The target is an ABM domain-containing protein.

Target sequence: MFARHVAVKLRPGTLAEFTRVMDNEILPWLRKQKGFLDAITLAVPGGREIVSVSFWDQEESAQVYNSMGYPEVLEILKKILAGTPQVRTFDVVSSTLQKVDLPKTVSSTGRGHRHGDSTTAADRAHRV

Starting antibody Fv, with each chain numbered sequentially: VH: QVQLQQSGAELARPGASVKLSCKATGYTFTNYLIQWVKQRPGQGMEWIGAIYISQGVTRYTQKFKGKATLTADKSSSTAFMQLRSLASEDSAVYYCARMPVNFNYNAFDYWGQGTTLTVSS VL: QAVVTQESALTTSPGETVTLTCRSSTGADPVYKYWNWVQEKPDHLFTGLIGGTSKRVPGVPARFSGSLIGDKAALTITGAQTEDEAIYFCALWAAPNIVFGGGTKLTVL

Predicted complex (target, then binder):
Amino acid sequence: MFARHVAVKLRPGTLAEFTRVMDNEILPWLRKQKGFLDAITLAVPGGREIVSVSFWDQEESAQVYNSMGYPEVLEILKKILAGTPQVRTFDVVSSTLQKVDLPKTVSSTGRGHRHGDSTTAADRAHRV
Amino acid sequence: QVQLQQSGAELARPGASVKLSCKATGYTFTNYLIQWVKQRPGQGMEWIGAIYISQGVTRYTQKFKGKATLTADKSSSTAFMQLRSLASEDSAVYYCARMPVNFNYNAFDYWGQGTTLTVSS
Amino acid sequence: QAVVTQESALTTSPGETVTLTCRSSTGADPVYKYWNWVQEKPDHLFTGLIGGTSKRVPGVPARFSGSLIGDKAALTITGAQTEDEAIYFCALWAAPNIVFGGGTKLTVL
């Protein structure tokens, strides 16, 4: 399992629009990308800073998305973003993440695991 | 030595289709993108699209959606571009170029010699 | 839709420093400035020089460097050589498309 971390600042007053565009345009399309597993998007409370993390079955899938798909995502978001997104990549070495469904998943319940099981991120992330 | 060898000149009639080839040698074909570029005299250079060889994932500029189809044959290390419904505007030199698959490094590092397509009635 | 403009021609001499520039009609895009530089020598011999605005393709001589100067992309040849006589294209990644400039003919006399 491989992770792609994107940090960016929004233009003032655009969080609601960003969330709407993510939910209605970007995430439905992103779910169709080869090797895509899951994603989470975080916002600093009261701020304009966004961190979005996507999870991929292997590094190659994330690299192909970065070269072939990410440019269109940036074009869609360009009027909302206030600066150049900072992209970092990671191997996933430990995780209890669960797939986040509407409206939400609570991981503090002790049984809030993802429906997926037993997948080690290290075994998948070292592919190719 | 990295080399991209393109197919020879093509002469076609309006309405026909043509399939251009780009044979790669000297590197691991599946680890790179192949980009396709159109050059007409006086019109400059136009980016057509790209294919990621390993997965067959393609991207096209809007102008060439429906006009161009990018494919590859891994066993022969050859990328292809099919152009359909040919018109005089499609007369040009077409290039393939290699690009690494690695985060925002959009470098066209090696280029083919070009294939001249002439569409005449 | 972006239009990329380059000088049509420049002349330099061996040993001199020369700078080629490219400007986008949408140069106010504050989020992305990803420029490529490509060299065309006689008989349609194309070679990549720079990607990601400033990163040399492996094997490209160190005299070639890429940068931004204000709203322009720049290719600088420090200590030009006679074999650097060529046509130089820039390309801008203006998502979702890549847009090329018209090319600059560099003469080295």

Every structure and outcome here reflects a computed view of the interface, not a laboratory measurement.

Q: Any binding penalty from Y to N at heavy-chain position 52 with A to D at light-chain position 95?

A: Yes, a penalty is predicted. Neither this variant nor the starting design is placed reliably on the target, so contacts cannot explain it. The starting design remains the reference, the best design so far.

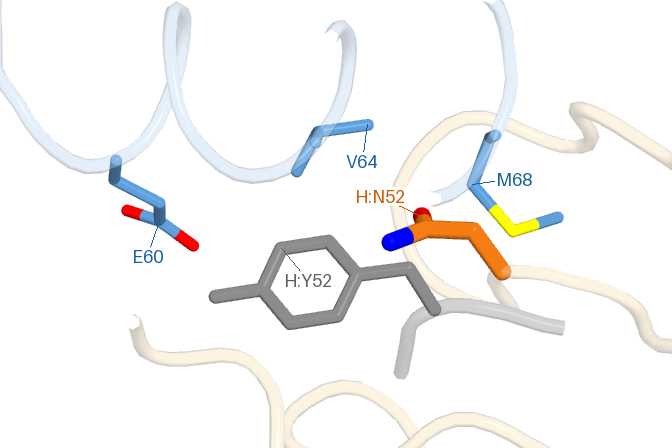
Y to N at heavy-chain position 52, with the old side chain gray, the new one orange, and target E60, V64 and M68 blue. In every panel, a dashed line is a polar contact in that particular model; the description keeps to bonds found in a majority of the models.

Q: Is Y to P at heavy-chain position 52, with P to A at light-chain position 30, likely to make the binder stickier?

A: No, likely less sticky. The placement is still uncertain, leaving no structural explanation, and the reference stays.

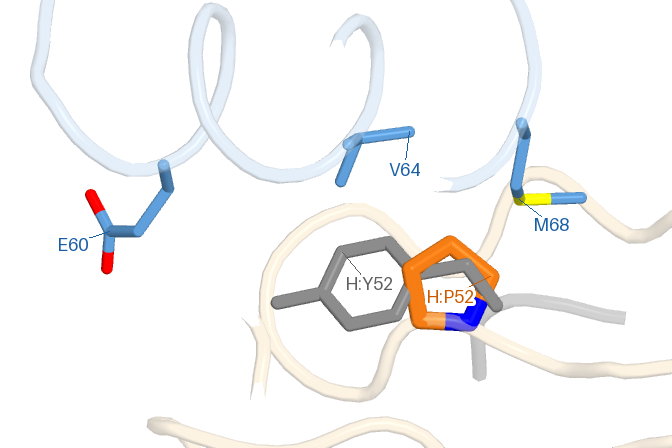
Y to P at heavy-chain position 52, with target E60, V64 and M68.

Q: What are V to T at heavy-chain position 101 and A to D at light-chain position 28 likely to do to binding?

A: Likely enhance it greatly, and this variant becomes the reference. The binder now has a credible placement, yet heavy-chain T101 in CDR-H3 only grazes target Q63, and light-chain D28 in CDR-L1 has no consistent partner. Both replacements add polarity, but these contacts do not explain the gain.

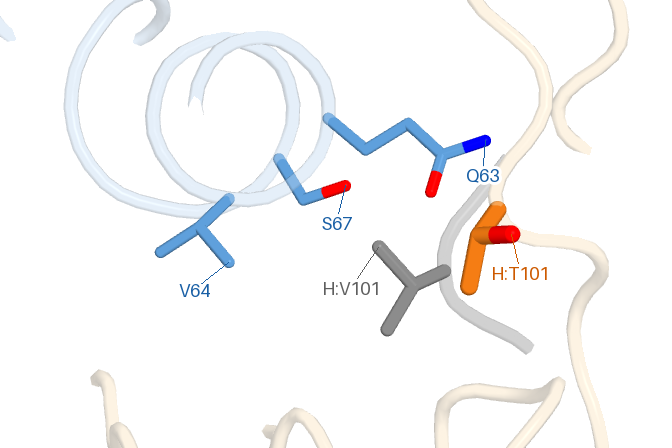
V to T at heavy-chain position 101, with target Q63, V64 and S67.

Q: Any binding penalty from R to K at heavy-chain position 59 with T to V at heavy-chain position 101?

A: Yes, a large predicted penalty, so the reference holds. In CDR-H2, heavy-chain R59 lies against target M68 and P71, whereas lysine meets target E72 and M68, hydrogen-bonding to the latter's backbone. Valine contacts target Q63 and V64. The binder shifts, and heavy-chain Y52 switches its hydrogen bond from target Q63 to E60. Restoring valine may undo the earlier gain, though lysine could also be responsible.

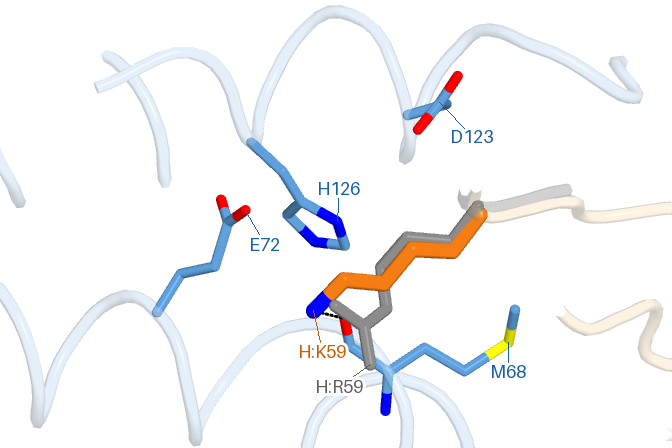
R to K at heavy-chain position 59, the old binder overlaid on the new pose, with target M68, E72, D123 and H126.

Q: Are F to N at heavy-chain position 103, N to M at heavy-chain position 104 and Y to V at light-chain position 32 likely to make the binder stickier?

A: No, likely far less sticky, and none is kept. In the reference, heavy-chain F103 nestles among target F2, R4, A62, Q63, N66 and T89. Heavy-chain N104 hydrogen-bonds to the target V87 backbone, and light-chain Y32 rests on target L74 and K78. The variant has no dependable placement, plausibly because two aromatic anchors and a hydrogen-bonding amide disappear together.

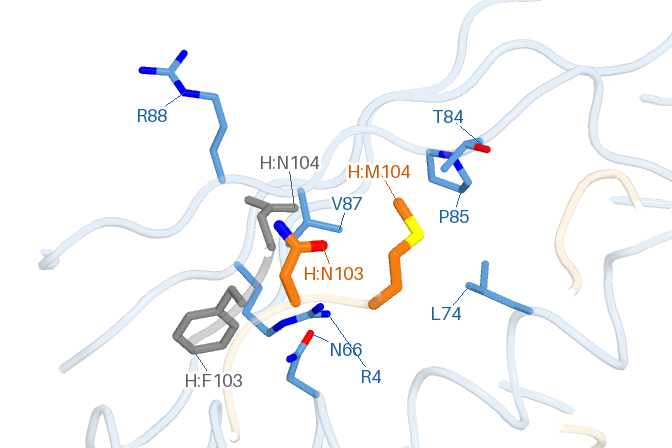
F to N and N to M at heavy-chain positions 103 and 104, with target residues including R4, N66 and V87.

Q: What are Y to F at light-chain position 32 and A to G at light-chain position 95 likely to do to binding?

A: Likely enhance it, making this the reference. Phenylalanine keeps tyrosine's contacts with target L74 and K78 and adds E75, suggesting that the hydroxyl is dispensable. In CDR-L3, glycine gives up alanine's packing against target P71 and L74 and only brushes E75. Light-chain P30 also gains a backbone-to-backbone hydrogen bond with target T84. Either replacement could drive the improvement.

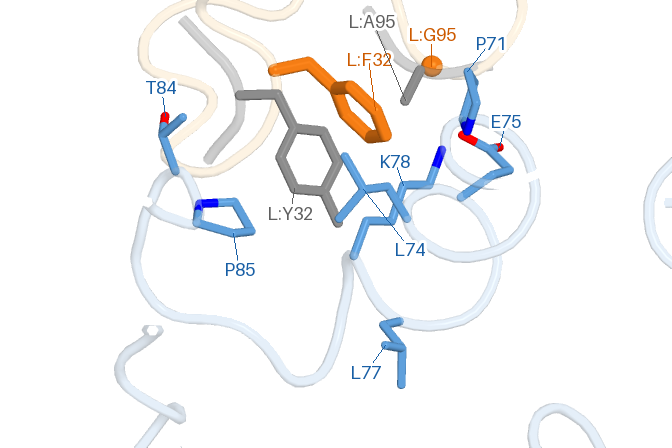
Y to F and A to G at light-chain positions 32 and 95, with target residues including P71, L74, E75 and K78.

Q: Any binding penalty from three heavy-chain replacements, L to P at position 33, Y to F at position 52 and T to S at position 101?

A: None; a bonus is predicted, and all three enter the reference. The binder repositions, with proline in CDR-H1 meeting target Q63 where leucine meets S67. Phenylalanine loses tyrosine's hydrogen bond to target Q63 but covers E60, Q63, V64 and M68, while serine only skims target E59 and Q63. Heavy-chain W47 now reaches target M68. A nonpolar ring plausibly suits this partly hydrophobic patch, though its contribution is not isolated.

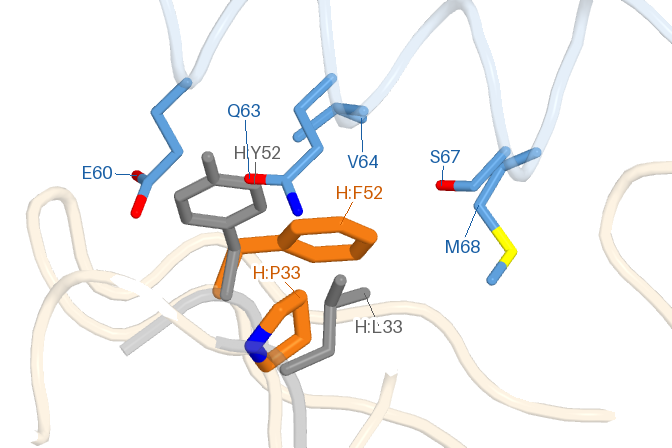
L to P and Y to F at heavy-chain positions 33 and 52, the old binder overlaid on the new pose, with target E60, Q63, V64, S67 and M68.

Q: Is F to I at heavy-chain position 103, with F to W at light-chain position 32, likely to make the binder stickier?

A: No, likely less sticky, so the reference stands. The binder moves, and isoleucine holds none of heavy-chain F103's contacts. Light-chain F32 spans target L74, K78, L81, G83 and P85, while tryptophan sits on P71, L74 and T84. A branched side chain may substitute poorly for a flat ring, and tryptophan may be too bulky for its site.

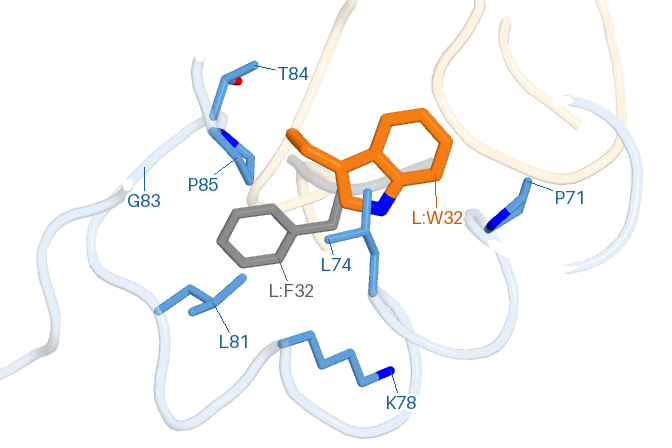
F to W at light-chain position 32, with target residues including P71, L74, K78 and T84.

Q: What are D to I at light-chain position 28 and P to R at light-chain position 96 likely to do to binding?

A: Likely diminish it sharply, and both are dropped. Isoleucine loses the salt bridge that aspartate now makes with target K78. Arginine forms one with target E72, which proline scarcely reaches, but light-chain K33 loses its own with target E75. The new charge pair apparently cannot repay these losses, and removing proline may also loosen the loop.

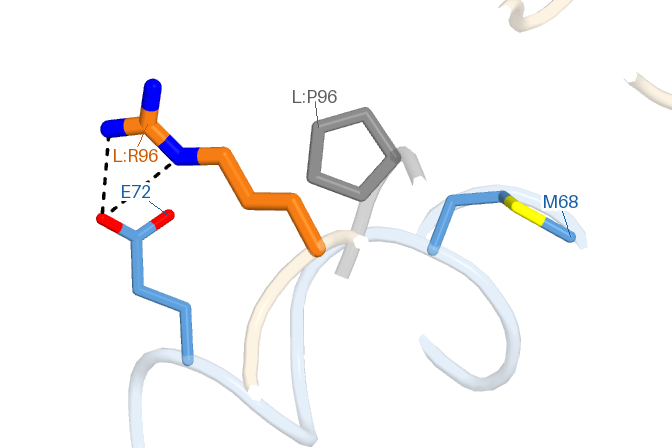
P to R at light-chain position 96, with target M68 and E72.

Q: Any binding penalty from F to H at heavy-chain position 52 with S to A at heavy-chain position 54?

A: Yes, a large one is predicted, leaving the reference unchanged. Histidine retains target V64 and M68 but loses E60 and Q63. Alanine touches target E60 without the backbone hydrogen bond seen with serine. The binder shifts, separating heavy-chain W47 from target M68. The smaller, more polar ring may fit this helix less well, though alanine may share the blame.

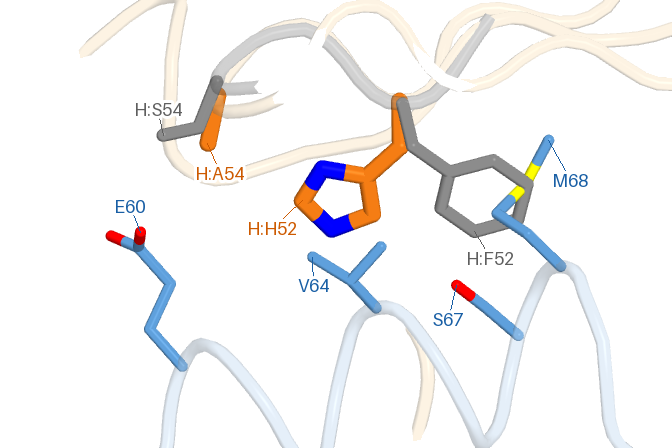
F to H and S to A at heavy-chain positions 52 and 54, the old binder overlaid on the new pose, with target E60, V64, S67 and M68.

Q: Is N to R at heavy-chain position 106, with N to Y at light-chain position 97, likely to make the binder stickier?

A: No, likely much less sticky, and neither carries forward. The two asparagines and the new tyrosine all lack stable target contacts. Arginine hydrogen-bonds to the target N66 backbone but brings its positive charge near target R4, so repulsion is one possible cause.

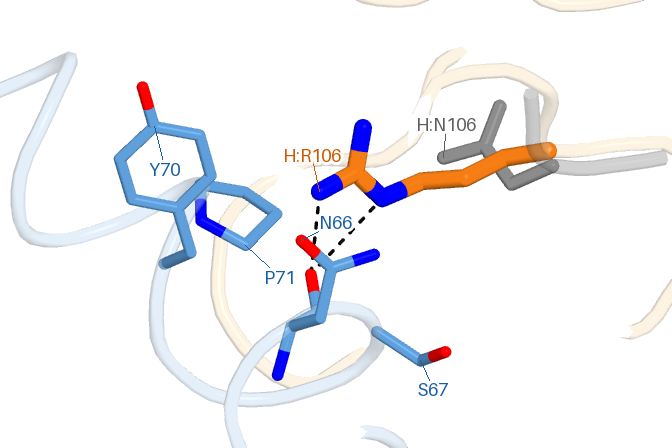
N to R at heavy-chain position 106, with target N66, S67, Y70 and P71.

Q: What are V to L at heavy-chain position 57 and F to R at light-chain position 32 likely to do to binding?

A: Likely diminish it greatly, so the reference stays. Leucine keeps valine's contact with target V64 but loses K34. Arginine retains target L74 and forms a salt bridge with E75, but gives up K78, L81, G83 and P85 as the binder shifts. The ring's broad packing seems worth more than the added charge pair.

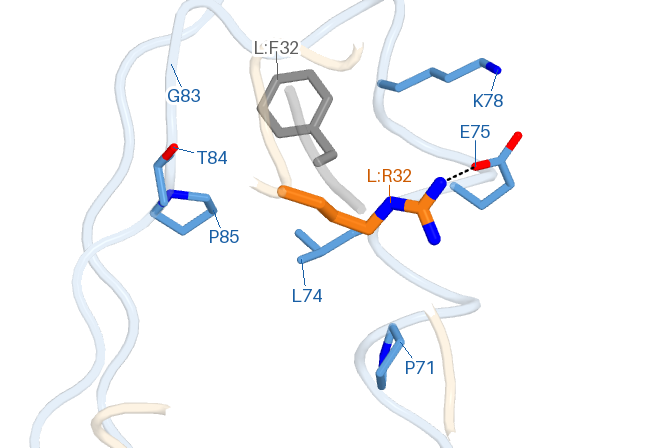
F to R at light-chain position 32, with target residues including L74, E75, K78 and P85.

Q: Any binding penalty from three heavy-chain replacements, N to K at position 31, F to E at position 103 and N to D at position 104?

A: Yes, a steep predicted penalty, and the variant is set aside. The binder moves, and lysine's backbone hydrogen-bonds to target Q63, which asparagine only grazes. Glutamate contacts just target R88 and T89, leaving most of phenylalanine's site, and aspartate loses the hydrogen bond to the target V87 backbone. Carboxylates probably cannot replace a ring's packing or an amide's hydrogen-bond donor.

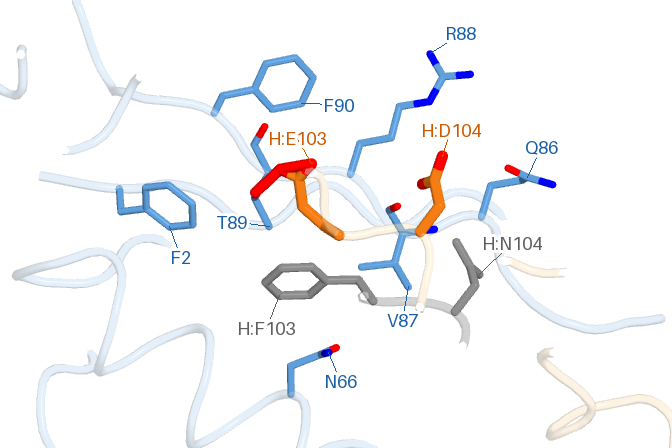
F to E and N to D at heavy-chain positions 103 and 104, with target residues including F2, N66, V87, R88 and T89.

Q: Are Y to S at heavy-chain position 105, A to V at light-chain position 94 and N to Y at light-chain position 97 likely to make the binder stickier?

A: No, likely far less sticky, and the reference holds. Of the old and new residues, only light-chain A94 has even a faint contact, with target E72. Elsewhere, heavy-chain Q55 loses a hydrogen bond to target E60, and heavy-chain V57 leaves target K34. Direct contacts explain little, so altered loop support may be involved.

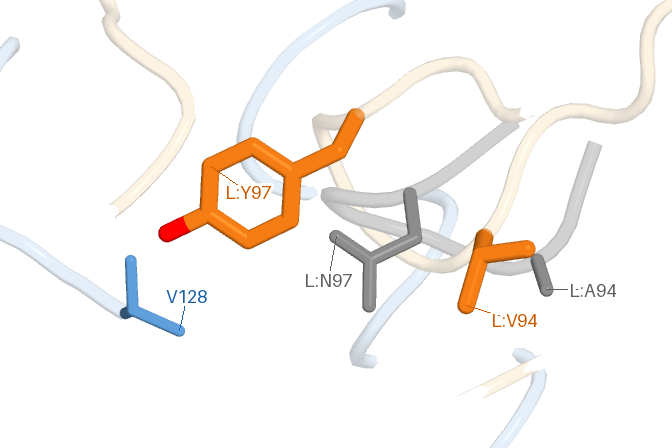
A to V and N to Y at light-chain positions 94 and 97, with target V128.

The best design overall is the seventh variant, with a confidently modelled interface and far better predicted binding than the start. It carries heavy-chain P33, F52 and S101 and light-chain D28, F32 and G95.

Final sequence: VH: QVQLQQSGAELARPGASVKLSCKATGYTFTNYPIQWVKQRPGQGMEWIGAIFISQGVTRYTQKFKGKATLTADKSSSTAFMQLRSLASEDSAVYYCARMPSNFNYNAFDYWGQGTTLTVSS VL: QAVVTQESALTTSPGETVTLTCRSSTGDDPVFKYWNWVQEKPDHLFTGLIGGTSKRVPGVPARFSGSLIGDKAALTITGAQTEDEAIYFCALWAGPNIVFGGGTKLTVL

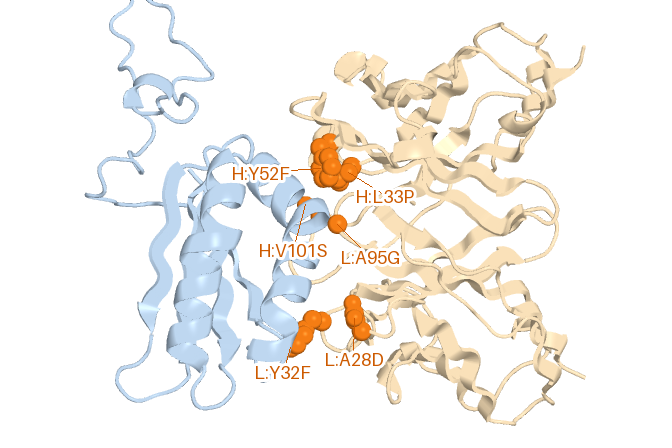
The whole final complex, with the target pale blue, the binder pale orange and side chains that differ from the start as orange spheres.

Against this target, the predictions favor three phenylalanine anchors: heavy-chain F103 among target F2, R4, N66 and T89, heavy-chain F52 over target V64 and M68, and light-chain F32 against target L74, L81 and P85. Heavy-chain W47, V57, R59 and M99 extend the packing along the target's V64 to M68 stretch.

Around these, they favor matched polar groups. Heavy-chain N104 offers an amide to the target V87 backbone, heavy-chain positions 53 to 55 hydrogen-bond to target E60, and light-chain D28 and K33 pair with target K78 and E75, respectively. A small polar residue at heavy-chain position 101 also accompanies better predictions.

Because replacements always come in groups, each preference is an inference. With that limit, the predictions favor avoiding polar, charged or differently shaped anchors, new salt bridges that cost existing contacts, positive charge near target R4, and large size changes at loop positions that merely look idle.